The target is the bacterial ATP-dependent Clp protease adapter protein ClpS.

Target sequence: MNRSPGRGSIERAGGGAAGAVRRAASPGGGDRPPPSDPGRERDRGVATRERSKSARPPRFKVILYNDDYTPMEFVVHVLEKVFGKSPSAATQIMLQIHKTGSGVAGVYVLEVAETKSATVLRMAEERGYPLRSGVEKE

Starting nanobody, numbered sequentially along its chain: QLQLVESGGGLVQAGGSMRLSCAASGSVLLNRIGWHRQAPGKQRELVAAILLDGTDYDDSVKGRFTISRDNTKNTVYLQMNSLKVEDTAVYYCARSLALSPLGPLYWGQGTQVTVSS

Here is the predicted structure of the unmutated complex.
Amino acid sequence: MNRSPGRGSIERAGGGAAGAVRRAASPGGGDRPPPSDPGRERDRGVATRERSKSARPPRFKVILYNDDYTPMEFVVHVLEKVFGKSPSAATQIMLQIHKTGSGVAGVYVLEVAETKSATVLRMAEERGYPLRSGVEKE
Amino acid sequence: QLQLVESGGGLVQAGGSMRLSCAASGSVLLNRIGWHRQAPGKQRELVAAILLDGTDYDDSVKGRFTISRDNTKNTVYLQMNSLKVEDTAVYYCARSLALSPLGPLYWGQGTQVTVSS
């Protein structure tokens, strides 16, 4: 029954994932096809249509969060396979998640960050682990 | 189902030394392994823990106890020096494989340590 002496470990990291998912939906709405005209309306946007091509795309961190049930070995596996980390780097990021509650798995342009975050969630779901992932602008 | 077996307990005079062993049936490299103790009438308390190169100690044993791991033998040790009567307890080895330090623990059966004055 209660295994840990004197401890009830009831914390569930359940709900926060929803917020992270919304961020992955790209701020500012991608695009909309440049909706239309012109640029006058609220346009202190420097990126008029013709200039937006020169901007470098922003980068986004993929974050992994701790939880009470996902095995440490699974997190190392994910960091190696999805994020291309060496064994030692994957172990260090896993330790950061263990000690501080979260860790950065990598930094990418938005579409890649979203894809890798979704891949983590799918891999965790396939094994029944509650591992969570989010995407944040760098 | 990883099994943990403690050994090395017994009777020792105050000021003496003793080494406990926790033998695991498989790899413990990516597991947090801890020694806990339960004195008569008290709750079980963490004494020392190890995960990879990191160690943590209860303040009451710092400088006297050392936790270590031999990965080739899948064994975690607790070297106990300068033993005091207050160290008398049943010592349990426990492990967590979970990412969070608050994850469930898996316990050995315990070994008695008795420190006589």
């Amino acid at each position: 029954m209660n295994r840990s002496p004197g401890r009830g470990s009831i914390e569930r990291a359940g709900g926060g994932a929803a917020g992270a998912v919304r961020r992955a939906a790209s701020p500012g709405g991608g695009d909309r096809p440049p909706p239309s005209d012109p640029g006058r309306e609220r346009d202190r946007g420097v990126a008029t249509r013709e200039r937006s091509k020169s901007a470098r795309p922003p980068r986004f961190k993929v974050i992994l969060y701790n939880d009470d049930y996902t095995p440490m070995e699974f997190v190392v596996h994910v960091l190696e396979k999805v994020f291309g980390k060496s064994p030692s780097a994957a172990t260090q990021i896993m330790l950061q998640i263990h000690k501080t509650g979260s860790g950065v798995a990598g930094v990418y342009v938005l579409e890649v960050a979203e894809t890798k975050s979704a891949t983590v969630l799918r891999m965790a779901e396939e094994r029944g682990y509650p591992l969570r992932s989010g995407v944040e602008k760098e | 189902q990883l099994q943990l077996v403690e050994s090395g307990g017994g009777l020792v005079q105050a000021g003496g030394s003793m080494r406990l062993s926790c033998a695991a049936s498989g790899s413990v490299l990516l597991n947090r392994i801890g020694w806990h103790r339960q004195a008569p009438g008290k709750q079980r308390e963490l004494v020392a823990a190890i995960l990879l190169d990191g160690t943590d100690y209860d303040d009451s044993v710092k400088g006297r106890f050392t936790i270590s791991r031999d990965n080739t033998k899948n064994t975690v040790y607790l070297q106990m020096n300068s033993l005091k009567v207050e160290d008398t307890a049943v010592y349990y080895c426990a492990r967590s494989l979970a990412l969070s330090p608050l994850g469930p623990l898996y316990w050995g059966q315990g070994t008695q340590v008795t420190v006589s004055s």

All structures and binding outcomes described here are computed predictions, not measurements.

## Variant 1: L30I and P104R

In the starting nanobody, which serves as the baseline, L30 in CDR1 rests against target E73, and P104 in CDR3 lies against target Y69. Together, L30I and P104R are predicted to be very harmful.

The variant has no reliable modelled position on ClpS, so contacts cannot explain the loss. Either the altered branching of isoleucine or the exchange of a rigid proline for a long, charged arginine could be responsible. The baseline stays.

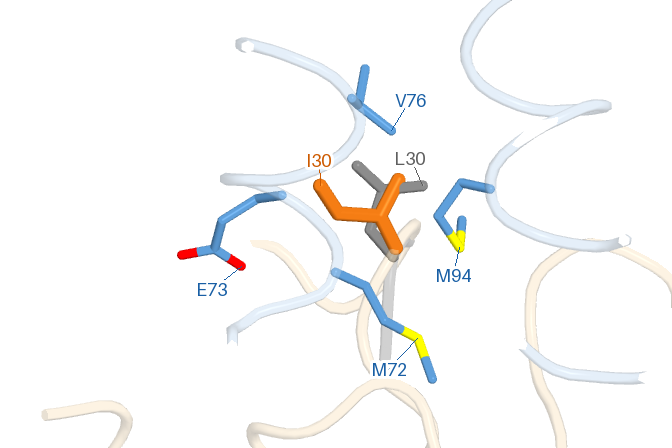
Binder substitution L30I, with the old side chain in gray, the new one in orange, and target M72, E73, V76 and M94 in blue. Throughout, dashed lines are the polar contacts of just the one model drawn; the text goes by what most predictions agree on, which may be fewer bonds.

## Variant 2: G54D and P101N

Binder G54 in CDR2 has no steady partner, while P101 in CDR3 leans on target H98. The combination of G54D and P101N is predicted to be helpful and becomes the baseline.

The new aspartate forms a salt bridge with target K99, and the asparagine hydrogen-bonds to target H98. Both plausibly suit this polar stretch of helix, though their contributions cannot be separated here.

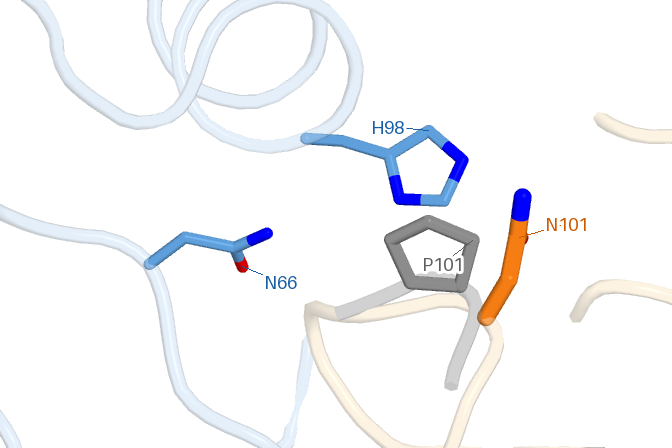
Binder substitution P101N beside target N66 and H98.

## Variant 3: L99Y and L102H

Both substitutions fall in CDR3. Binder L99 nestles among target N66, V75, M94 and I97, its backbone hydrogen-bonded to target T70 and H98, whereas binder L102 only grazes target R3 and D68. L99Y with L102H is predicted to be severely harmful, and neither is kept.

No dependable complex emerges. Tyrosine may be too bulky for the largely hydrophobic pocket around the leucine, but the histidine could also contribute.

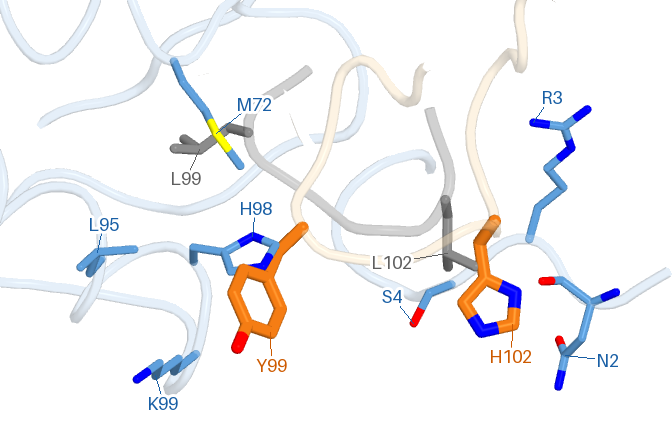
Binder L99Y and L102H laid onto the baseline pose, with target residues including R3, M72, L95 and H98.

## Variant 4: D54P

D54P removes the CDR2 aspartate that pairs with target K99. It is predicted to be harmful, so aspartate stays.

Proline finds no steady partner, and binder L52 loses its contact with target T91. This suggests that the salt bridge is useful, although proline may also distort the loop.

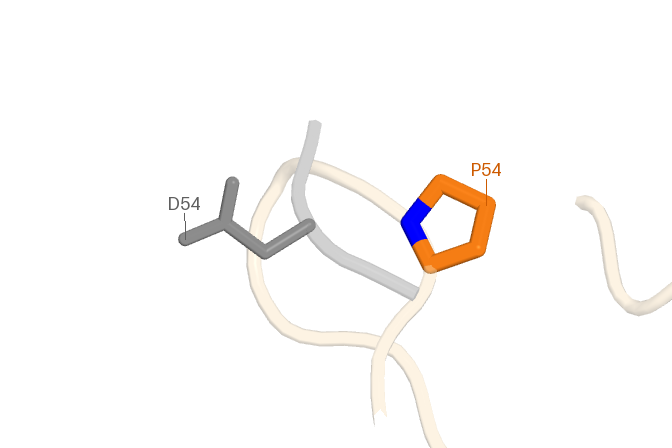
Binder D54P, with the old binder laid onto the new pose and no target residue near enough to draw.

## Variant 5: L51I and L99N

Binder L51 in CDR2 sits against target M72, L95 and H98, and binder L99 occupies the pocket lined by target V75, M94 and I97. Introducing L51I and L99N is predicted to be highly harmful, leaving the baseline unchanged.

The nanobody cannot be placed with confidence. Burying a polar amide among hydrophobic side chains is a likely cost, while the effect of L51I alone is unknown.

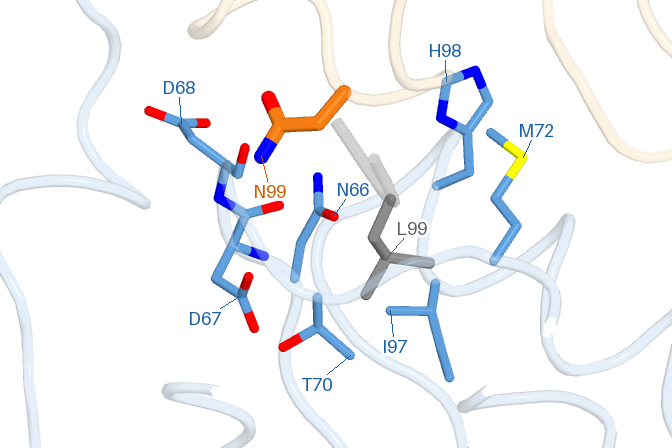
Binder L99N laid onto the baseline pose, near target N66, T70, M72, I97 and H98.

## Variant 6: L52F

L52F enlarges a CDR2 leucine that touches target T91 and L95. This single substitution is predicted to be very harmful and is dropped.

There is no trustworthy pose to inspect. Since both side chains are hydrophobic, shape is the probable issue: a broad, rigid ring may not fit against this helix.

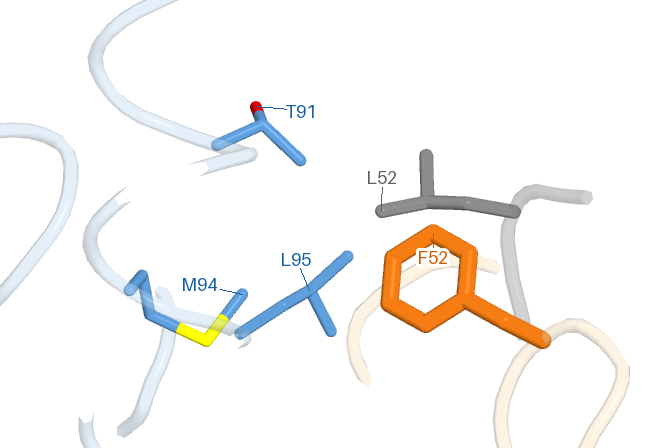
Binder L52F next to target T91, M94 and L95.

## Variant 7: A98L

Binder A98 in CDR3 tucks against target Y69. Extending it with A98L is predicted to be strongly harmful, and the baseline keeps alanine.

The modelled binding mode becomes uncertain. Leucine may crowd the target loop and disturb the backbone hydrogen bonds made by the binder residues on either side.

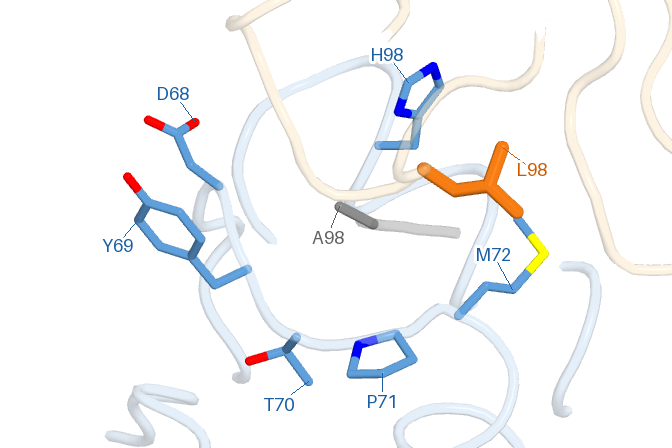
Binder A98L alongside target D68 through M72 and H98.

## Variant 8: L102R

L102R puts a positive charge on a CDR3 position that only brushes target R3 and D68. The substitution is predicted to be helpful and joins the baseline.

Arginine lies against target D68 and forms a salt bridge with it. The gain probably comes from giving this acidic loop residue a partner with both the reach and the charge that leucine lacks.

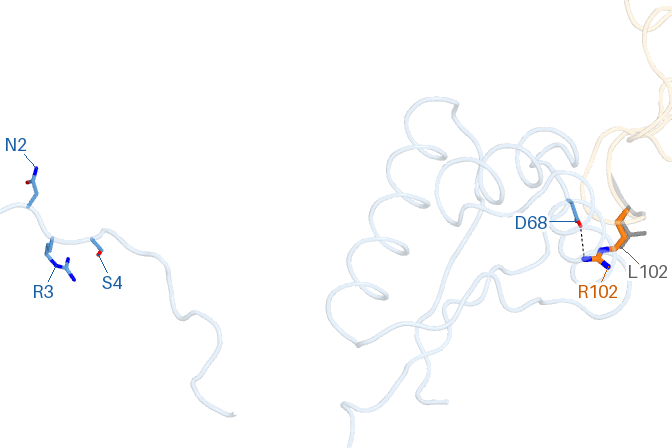
Binder L102R with target N2, R3, S4 and D68.

## Variant 9: P104M

Binder P104, which rests on target Y69, now changes alone. P104M is predicted to be very harmful, so proline remains.

Methionine still touches that tyrosine, but binder A98 trades its contact with target Y69 for one with D68. Proline may therefore help hold CDR3 in shape, a reading that also fits variant 1.

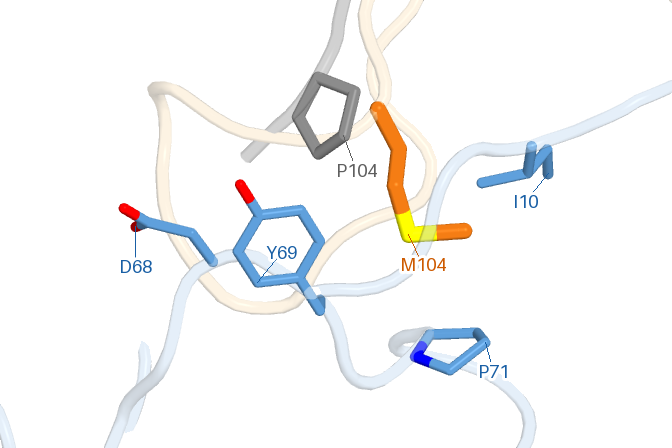
Binder P104M near target I10, D68, Y69 and P71, with the old binder laid onto the new pose.

## Variant 10: L99I

L99I moves the branch point of the binder side chain that sits among target N66, V75, M94 and I97. Predicted to be helpful, it is carried into the baseline.

Isoleucine keeps those contacts and the backbone hydrogen bonds, and also presses against target D67, M72 and H98. Nearby, binder A98 gains contact with target D68, and binder S100 settles against target N66 and D67. Hydrogen bonds from the binder's S100 backbone to target N66 and from binder N101 to target H98 are lost. A snugger fit appears to outweigh them.

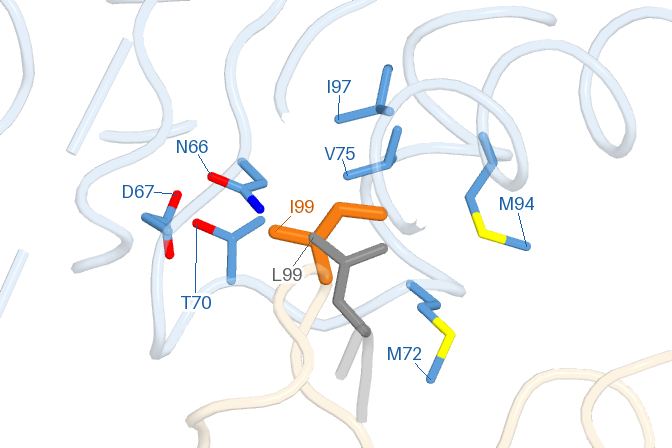
Binder L99I among target N66, D67, T70, M72, V75, M94 and I97.

## Variant 11: R32F and A98K

Binder R32 in CDR1 scarcely reaches target M72 and H98, while binder A98 touches target D68 and Y69. Pairing R32F with A98K is predicted to be severely harmful, and both are discarded.

Phenylalanine meets target H98, and lysine keeps alanine's partners while hydrogen-bonding to the target Y69 backbone. However, binder I99 loses target M72, and binder S100 no longer presses against target N66 and D67. The new contacts seem to come at the expense of the central fit. Crowding at binder position 98 would agree with A98L, but R32F may share the blame.

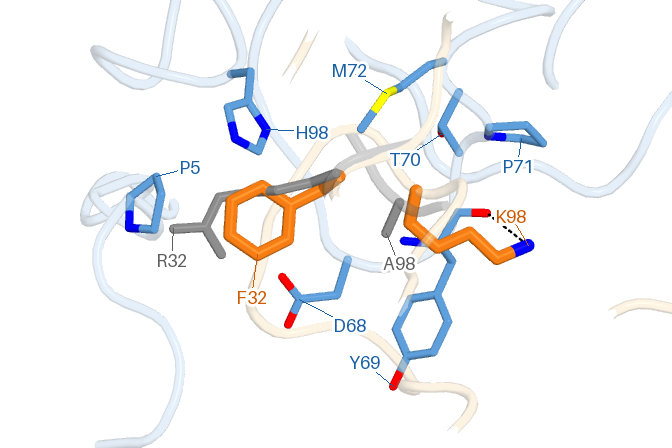
Binder A98K and R32F near target D68, Y69, M72 and H98, with the old binder laid onto the new pose.

## Variant 12: G103R

G103R adds a long side chain to a CDR3 glycine that only skims target D68. The change is predicted to be highly harmful and is not retained.

Arginine contacts target D68 and Y69, hydrogen-bonding to the latter, and the pose shifts. Binder N101 now touches target H98. Binder S100 regains its backbone hydrogen bond to target N66, but loses its packing against N66 and D67 and a hydrogen bond to the D67 backbone. Glycine's small size or flexibility probably lets the loop seat more favorably.

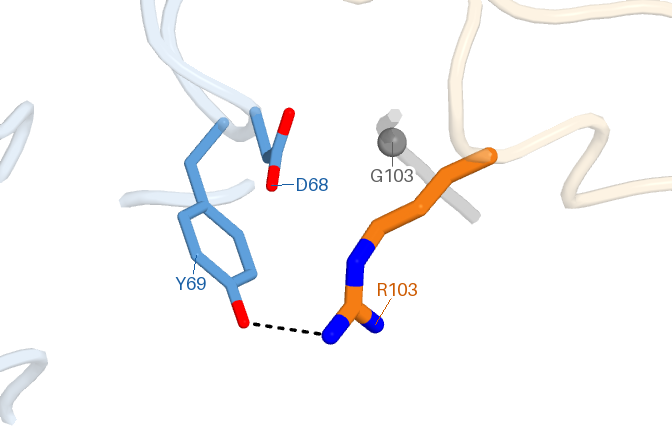
Binder G103R beside target D68 and Y69, with the old binder laid onto the new pose.

## Variant 13: I99N

Binder I99 fills the pocket that includes target M72, V75, M94 and I97. I99N is predicted to be very harmful, and the baseline holds.

No convincing pose results. Asparagine is not much smaller than isoleucine, so its polarity is the likelier problem. This substitution could also account for variant 5 without any harm from L51I.

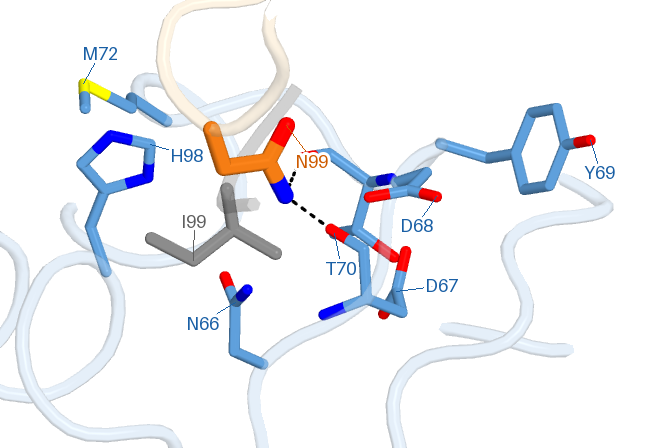
Binder I99N with target N66 through T70, M72 and H98.

## Variant 14: I99K

I99K replaces the same pocket-filling binder isoleucine with lysine. The result is predicted to be strongly harmful, so isoleucine stays.

The complex is too uncertain for contacts to be assigned. Presumably the pocket cannot repay the cost of stripping water from a charged amine.

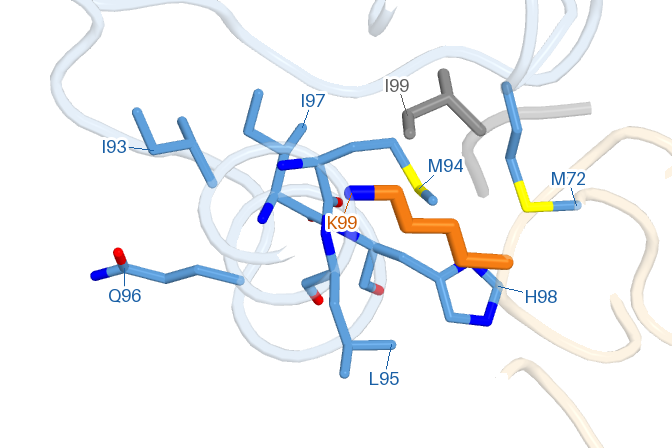
Binder I99K laid onto the baseline pose, near target M72 and I93 through H98.

## Variant 15: I99T

I99T keeps the branching of the binder isoleucine that touches target M72, V75, M94 and I97, but shortens the side chain and adds a hydroxyl. It is predicted to be very harmful and is set aside.

The pose shifts, and threonine instead touches target N66 and D68 and hydrogen-bonds to the D67 backbone. The hydrophobic contacts are gone, suggesting that branching helps only with enough nonpolar bulk.

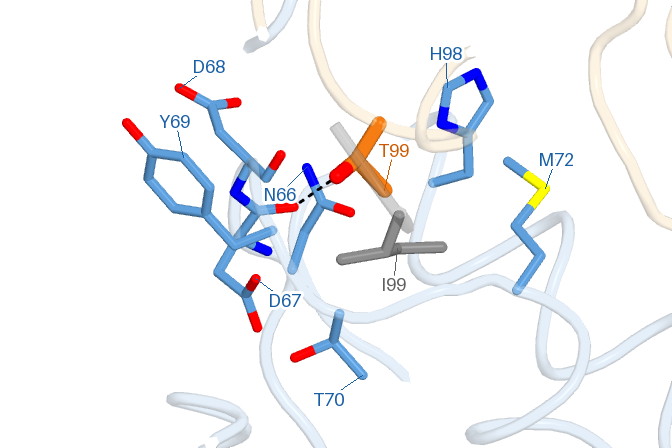
Binder I99T near target N66 through T70, M72 and H98, with the old binder laid onto the new pose.

## The resulting design

The best design is variant 10, carrying G54D, L99I, P101N and L102R. Its modelled interface is confident, and it is predicted to bind far better than the start.

Final sequence: QLQLVESGGGLVQAGGSMRLSCAASGSVLLNRIGWHRQAPGKQRELVAAILLDDTDYDDSVKGRFTISRDNTKNTVYLQMNSLKVEDTAVYYCARSLAISNRGPLYWGQGTQVTVSS

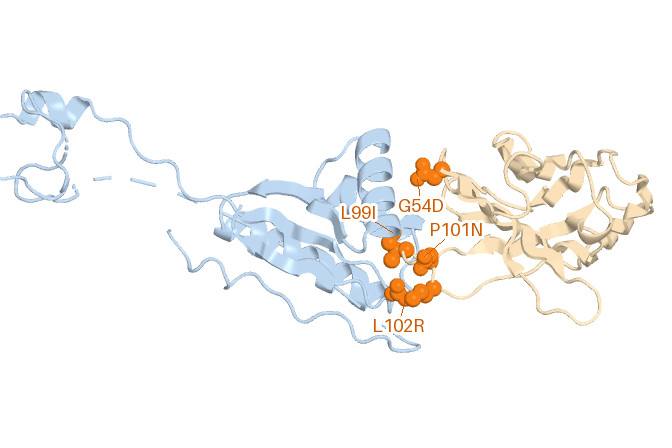
The whole final complex, with the target in pale blue, the binder in pale orange, and side chains that differ from the start as orange spheres.

The predictions favor a binder anchored by an aliphatic residue at position 99, with isoleucine ahead of leucine. Binder L97, I99 and S100 pair their backbones with target M72, T70 and D67, respectively, and the compact A98, G103 and P104 appear to keep that binder loop seated. Binder leucines 30, 51 and 52 cover the target helices. Around this core, complementary charges are favored: binder D54 opposite target K99, and binder R102 opposite target D68. Binder N101 is retained, but its own value is unresolved.

The predictions disfavor polar or charged residues at binder position 99, and probably tyrosine too. They also argue against added bulk at 52, 98 or 103, proline at 54, and replacing the proline at 104. Extra contacts seem worthwhile only when CDR3 keeps its fit.